The target was a YlbF family regulator from a Gemmatimonadota bacterium.

Target sequence: MTRMIEMAKDLGKALAQTDEYQVLKRTVSNAEGDQEMQELRVELEALEAKIQDALKDGSEPETSLKESYEKAVGQLQSNPTYQRLVSAQANFDKVLLKINRTIQEGISEGAESRIILP

Starting nanobody, numbered sequentially along the chain: QLQLVESGGGLVQAGGSMRLSCAASGTIFIAFMGWHRQAPGKQRELVARIFNDIIDYDDSVKGRFTISRDNTKNTVYLQMNSLKVEDTAVYYCAAERPSLDWRKGTSEIYWGQGTQVTVSS

Predicted structure:
């Protein structure tokens, strides 16, 4: 058990060295420093709260509220810093999916005939 | 909240085709939409997802499956061609909302209830 924890930590260190993780880290930093994205974040949180309140009451959100929300979403989705962030998140996620698949292959191989070594 | 309404699925012969659809009901922001699948005794795995011009396919379905999205209906479609017995699984619609806390760099995933697809030989 302790040995497996050490191997998992070593895997995490290797993941941190991937280009995908480094790009993700940089795009997160850029997003934190992008004033438009921070303003849109605050606006989207407020608009989503109002929309959820209307839905909880069984009401339909007002048309003006829906239009404001759709406009803010469109502005966020077209923001180049946001697009780079989403792309970086997706690319690193693909690395993690590959790692998960490889772990599953290792489990299958170990189950066939081998004692797990320290 | 977000509700995902799945349709499609069922039994099909190998070599055949099938189309899945999934509509997101709700007004929260969604980036990626797509499908994961879980075969008996296996982990749930990504099949395909789409956000704007960014499309990811698992290698096992490239060239056979096509994902598309109608943003006006907030609906995604998975066209599955040249189906193989190995494609038999429960297919889960997934909607991914990136955290508004950019520091996390992660997404919340909202799941549909799952749609059985069975490919017979």
């Amino acid at each position: 058990m302790t040995r497996m924890i050490e191997m998992a930590k070593d895997l995490g260190k290797a993941l941190a060295q991937t280009d995908e993780y480094q790009v993700l880290k940089r795009t997160v930093s850029n997003a934190e420093g992008d004033q438009e994205m921070q303003e849109l974040r605050v606006e989207l949180e407020a608009l989503e709260a109002k929309i959820q309140d209307a839905l909880k009451d069984g009401s339909e959100p007002e048309t003006s509220l829906k239009e404001s929300y759709e406009k803010a979403v469109g502005q966020l989705q077209s923001n180049p810093t946001y697009q780079r962030l989403v792309s970086a998140q997706a690319n690193f996620d693909k690395v993690l999916l590959k790692i998960n698949r490889t772990i599953q292959e290792g489990i299958s191989e170990g189950a066939e005939s081998r004692i797990i070594l320290p | 909240q977000l509700q995902l309404v799945e349709s499609g699925g069922g039994l099909v012969q190998a070599g055949g085709s099938m189309r899945l659809s999934c509509a997101a009901s709700g007004t929260i922001f969604i980036a990626f939409m797509g499908w994961h699948r879980q075969a008996p005794g296996k982990q749930r795995e990504l099949v395909a997802r789409i956000f704007n011009d960014i499309i990811d396919y698992d290698d096992s379905v490239k060239g056979r499956f096509t994902i598309s999205r109608d943003n006006t209906k907030n609906t995604v479609y998975l066209q599955m061609n040249s189906l193989k017995v190995e494609d038999t699984a429960v297919y889960y619609c997934a909607a991914e909302r990136p955290s508004l806390d950019w520091r996390k760099g992660t997404s919340e995933i909202y799941w549909g209830q799952g749609t059985q697809v069975t490919v017979s030989s």

Every structure and binding outcome described here was predicted by computation rather than measured.

The first variant carried F29H+S107T. In CDR1, F29 lay against target V73, L76, Q77 and Y82, with its backbone hydrogen-bonded to target Y69; S107 in CDR3 had no stable contact. The variant ranked better and became the parent sequence. H29 kept the backbone bond and added hydrogen bonds to target Q77 and Y82, the binder's I30 backbone also bonded to Q77, and T107 only grazed target Q89. The new polar contacts offered a likely explanation, although neither mutation was tested alone.

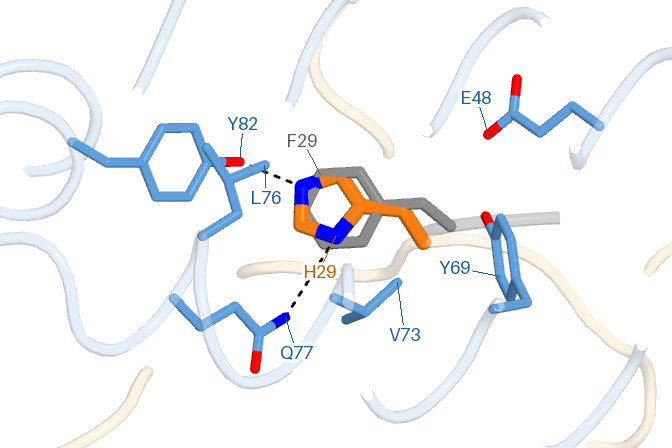
F29H near target Y69, Q77 and Y82, with the old side chain gray, the new one orange and target residues blue. The close-ups each come from a single predicted structure, whose polar contacts are dashed; some don't hold up in repeat predictions, and the text doesn't count them.

R49F+T107L changed that threonine and a CDR2 arginine, which touched target A90, hydrogen-bonded to its backbone and formed a salt bridge with target D93. The pair was computed to be unfavorable. F49 still touched A90 but made neither polar interaction, a loss that the contacts of L107 with target Q89 and D93 may not have offset.

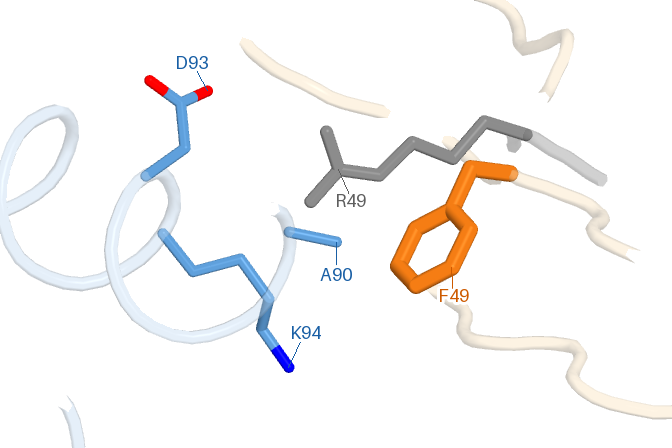
R49F beside target A90, D93 and K94.

In I30T+R103S, the residues replaced were I30 in CDR1, bonded through its backbone to target Q77, and R103 in CDR3, resting on target E32. The variant ranked about level with the parent sequence and was not retained. T30 preserved the bond to Q77, and the S103 backbone bonded to E32, suggesting that neither original side chain was essential.

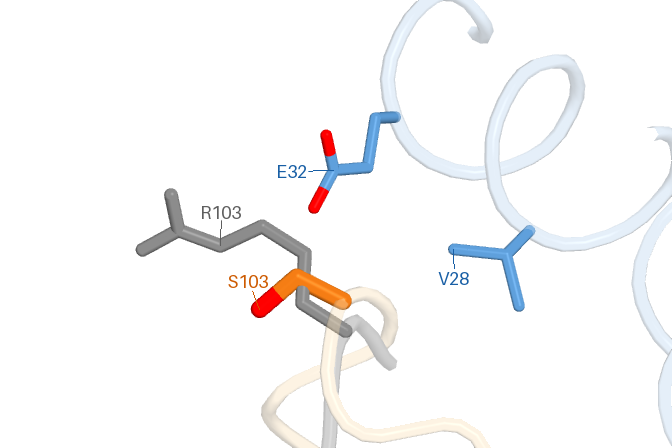
R103S with target V28 and E32.

N52K replaced a CDR2 asparagine that hydrogen-bonded to the backbone of target Q77. It was predicted to be advantageous and was carried forward. K52 packed against Q77 without that bond. Its longer side chain may have covered this surface better, although the contacts did not clearly explain the gain.

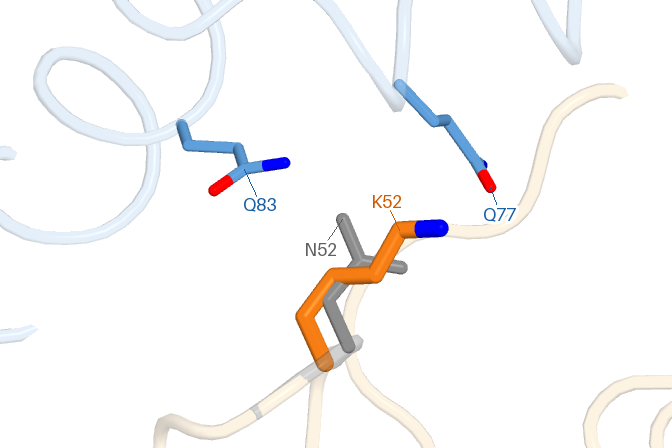
N52K near target Q77 and Q83.

K52G changed the lysine now lying against target Q77. This variant ranked far worse. Glycine made no lasting contact, and the missing side chain, perhaps together with a more flexible CDR2, probably accounted for the decline.

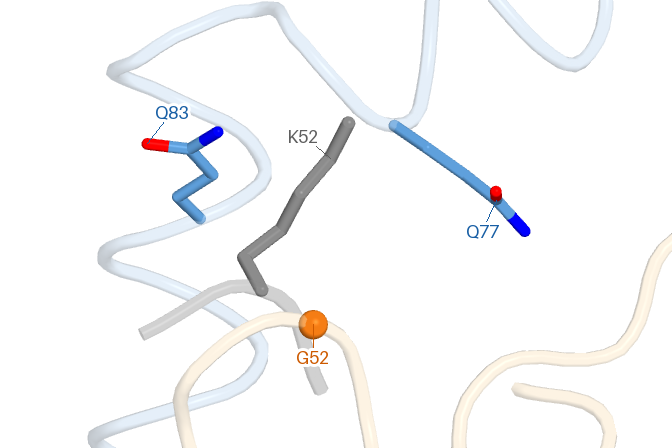
K52G near target Q77 and Q83.

L100Y altered a CDR3 leucine seated on the target helix bearing L44 and E45. The mutation was predicted to be damaging. Y100 kept both contacts, reached target R41 and hydrogen-bonded to target E48, so lost contacts were not the explanation. The larger, more polar ring may have been harder to accommodate.

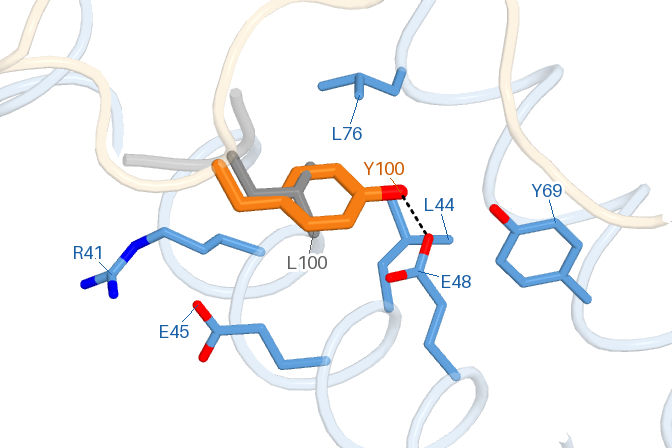
L100Y among target R41, L44, E45 and E48.

I54Y+R103F placed aromatic rings where I54 in CDR2 touched target S87 and where R103 met target V28 and formed a salt bridge with target E32. The combination was predicted to be tolerated, with no clear gain, and the parent sequence was kept. Y54 extended to target Q83, while F103 lay across target V28, A31 and E32. Added packing may have balanced the loss of salt bridges from binder positions 103 and 49.

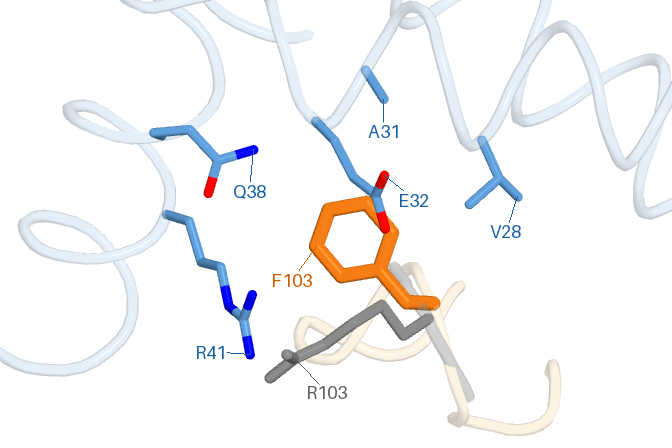
R103F alongside target V28, A31 and E32.

D56E+R103K conserved the charges of D56 in CDR2, paired with target K94, and R103, paired with target E32. It was computed to be neutral and was not adopted. E56 maintained the salt bridge to K94, whereas K103 touched E32 without one. Position 56 apparently accepted either length of acidic side chain.

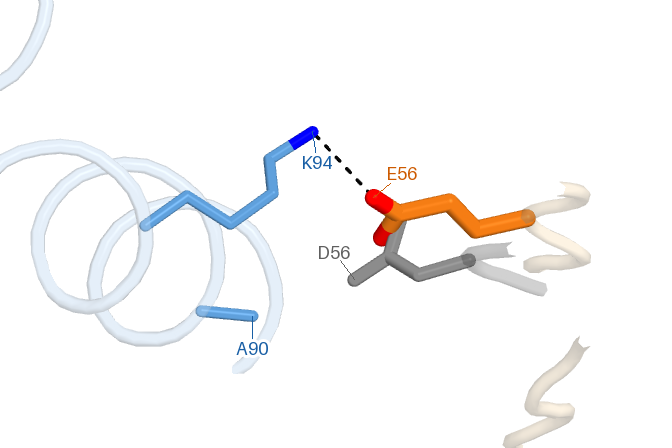
D56E beside target A90 and K94.

H29N replaced the histidine that contacted target V73 and hydrogen-bonded to target Q77 and Y82. The mutation was computed to be favorable and entered the parent sequence. N29 retained both bonds, the V73 contact and the backbone bond to target Y69, while packing less against Q77 and Y82. A compact amide probably satisfied the same partners with less crowding. The gain came even though binder R49 lost its salt bridge to target D93.

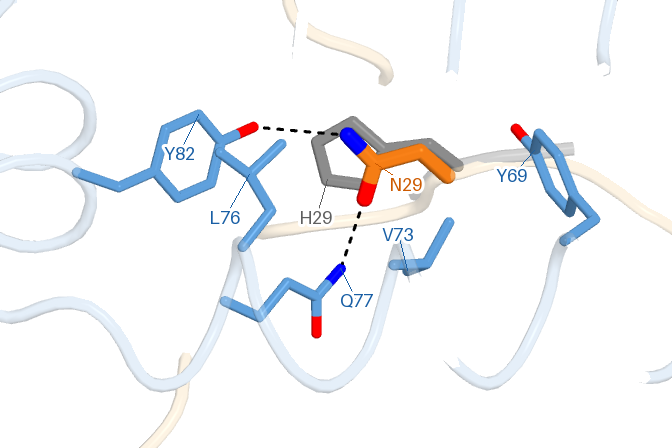
H29N among target Y69, V73, Q77 and Y82.

R49Y exchanged the arginine that still rested on target A90 and bonded to its backbone. The change was predicted to be severely damaging. Y49 remained against A90 without the hydrogen bond, and binder F32 lost its own A90 contact. Like phenylalanine, tyrosine seemed unable to reproduce the bond made by the flexible arginine.

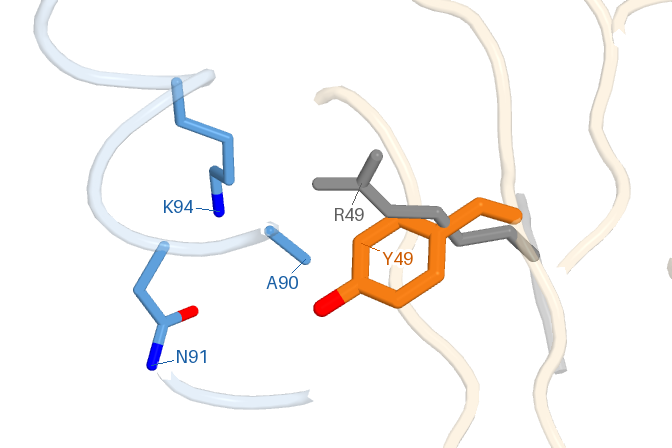
R49Y with target A90, N91 and K94.

D56Q+P98S changed the acidic partner of target K94 and a CDR3 proline that only brushed target Y82, V86 and Q89. It ranked worse than the parent sequence. Q56 traded the salt bridge for hydrogen bonds to target N91 and the A90 backbone. S98 bonded to Y82, while binder N29 ceased to do so. Either the missing charge or the rearranged bonding could have been responsible.

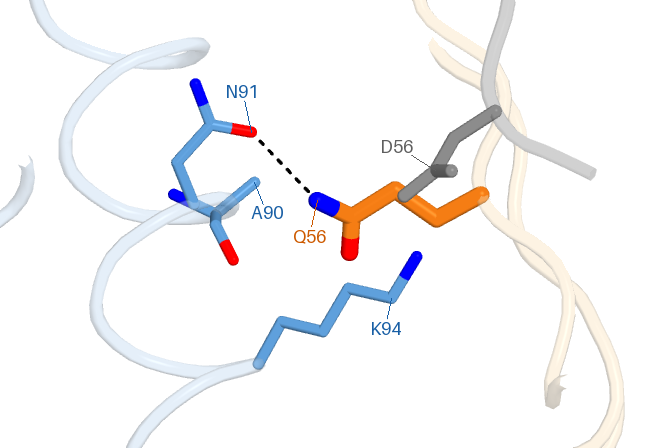
D56Q with target A90, N91 and K94.

T27Y+F51M involved two loops: T27 in CDR1 touched target I51, K66 and Y69, and F51 in CDR2 covered target Q77, Y82, Q83 and V86. The variant was computed to be highly unfavorable. Y27 gained contact with target P61 and a hydrogen bond to target E60, but M51 retained only Y82 and V86, and binder K52 left Q77. Reduced packing by CDR2 was a plausible cause, though excess bulk at position 27 could not be excluded.

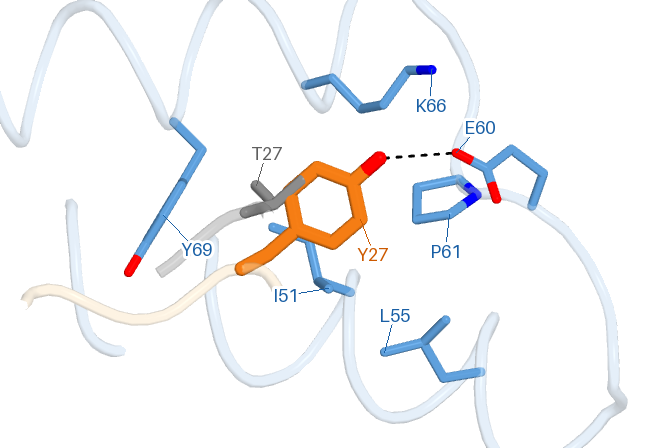
T27Y near target I51, E60, P61, K66 and Y69.

N29D+F32Y altered two CDR1 residues, the asparagine bonded to target Q77 and Y82 and a phenylalanine lying on target V86 and A90. Together the mutations ranked much worse. D29 bonded to target Y69 but lost Q77 and Y82 and sat near the like charge of target E48, whereas Y32 kept the contacts of F32. This pointed to repulsion and lost hydrogen bonds at position 29, without ruling out a cost from the new hydroxyl.

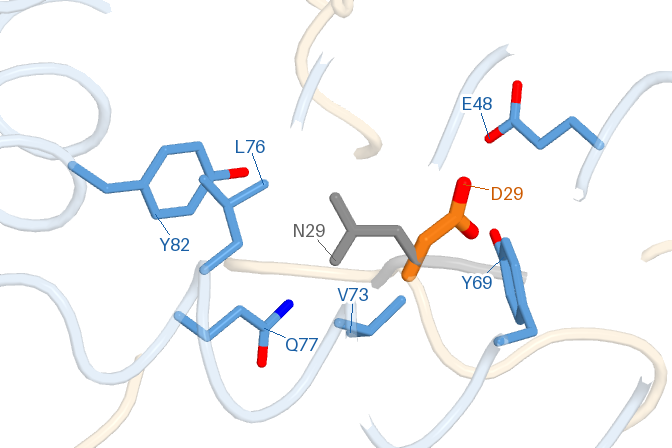
N29D among target E48, Y69, Q77 and Y82.

R49V put a short, branched residue in place of the arginine bonded to the target A90 backbone. It was computed to be strongly unfavorable. V49 made no persistent contact with the target. All three replacements at this position had removed the backbone bond, supporting a need for both reach and a well-placed donor.

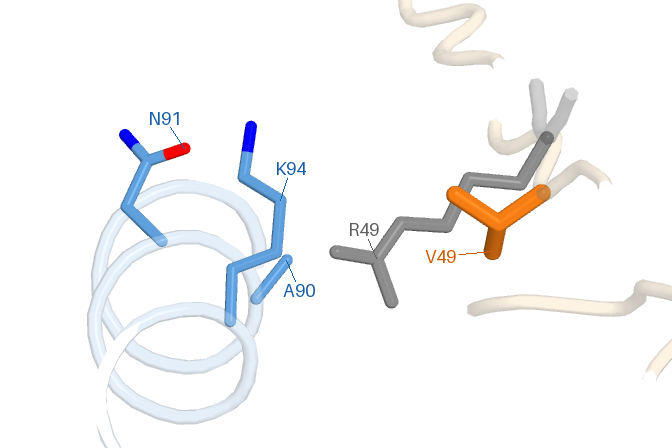
R49V with target A90, N91 and K94.

K52R substituted another basic residue for the lysine against target Q77. The exchange was predicted to be tolerated, ranking about the same, and lysine was kept. R52 leaned on target Q83 instead, and binder R49 regained its salt bridge to target D93. A long, basic side chain appeared able to use either glutamine.

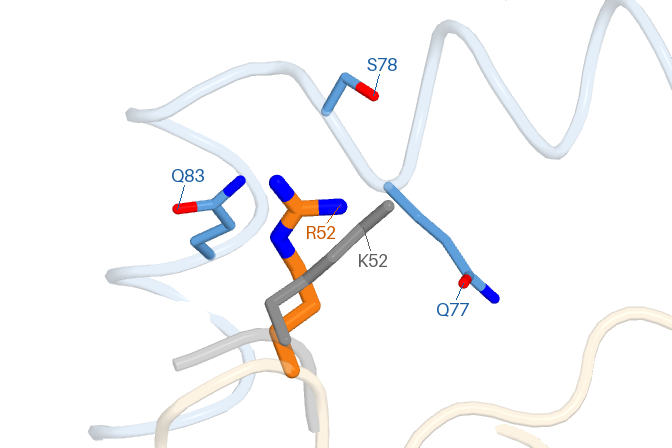
K52R near target Q77, S78 and Q83.

D56S replaced the aspartate paired with target K94. The variant ranked far worse. S56 had no steady partner, and the salt bridge between binder framework E45 and target R101 also disappeared. Taken with the glutamate and glutamine variants, this suggested that a negative charge within reach of K94 mattered.

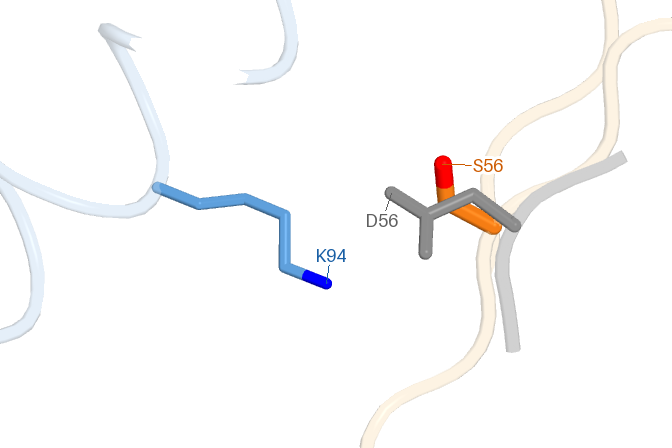
D56S beside target K94.

A31W enlarged a CDR1 alanine that made only glancing contact with target Q77 and V86. This was predicted to be very damaging. W31 settled against target V86 and Q89, but binder F51 lost target Y82 and Q83. The bulky indole probably disturbed the seating of that phenylalanine.

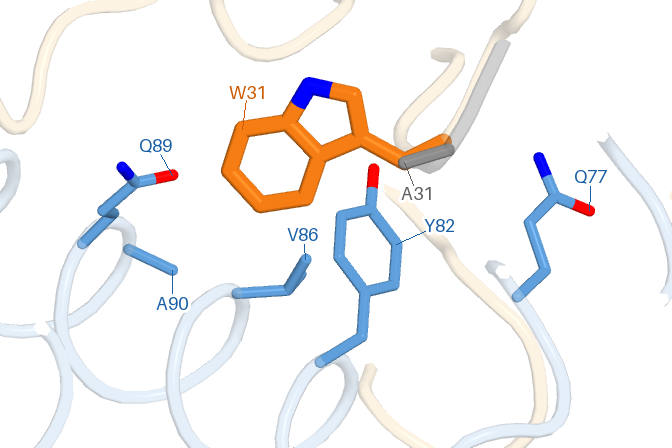
A31W among target Q77, Y82, V86 and Q89.

T27I+F51L introduced aliphatic residues for the threonine on target I51, K66 and Y69 and the phenylalanine on target Q77, Y82, Q83 and V86. The pair ranked far worse than the parent sequence. I27 exchanged target I51 for P61, and L51 no longer reached Y82 or Q83. Leucine may have lacked the breadth of the aromatic ring, although the effects of the two mutations could not be separated.

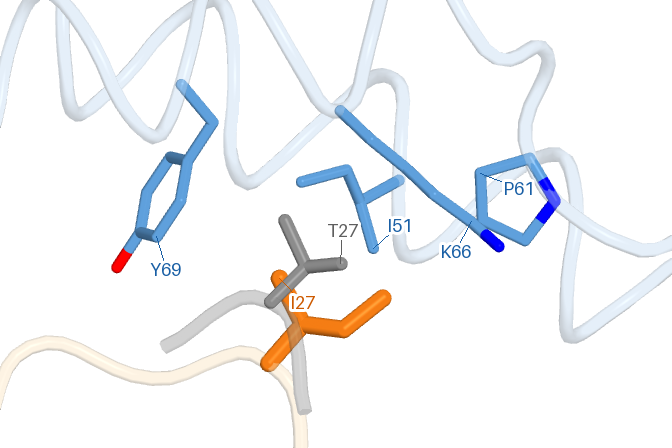
T27I near target I51, P61, K66 and Y69.

The best design overall carried F29N+N52K+S107T relative to the starting nanobody. It ranked far better than the start, and its interface was predicted with confidence.

Final sequence: QLQLVESGGGLVQAGGSMRLSCAASGTINIAFMGWHRQAPGKQRELVARIFKDIIDYDDSVKGRFTISRDNTKNTVYLQMNSLKVEDTAVYYCAAERPSLDWRKGTTEIYWGQGTQVTVSS

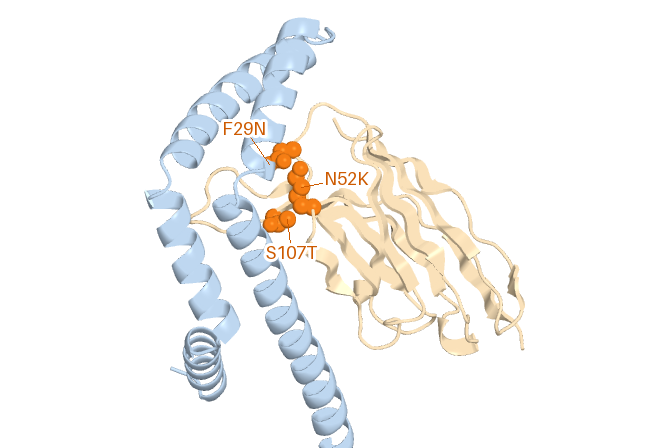
The whole final complex, with the target pale blue, the binder pale orange and side chains differing from the start shown as orange spheres.

Against this target, the predictions favored a compact, neutral amide at binder position 29 to bond with target Q77 and Y82. In CDR2, they favored arginine at 49 to reach the target A90 backbone, a long basic residue at 52 beside target Q77 or Q83, and an acid at 56 facing target K94. They also supported keeping binder T27 and F51, which were only changed together, and L100 against target L44 and E45. Binder R97, paired with target E48, and W102, packed among target A31, M37, R41, L76 and L85, formed part of the modelled interface but were never varied. Binder positions 30, 54 and 103 accepted the substitutions tried. The predictions disfavored aromatic or short residues at 49, glycine at 52, loss of charge at 56, tryptophan at 31, tyrosine at 100 and, probably, an acid at 29 near target E48.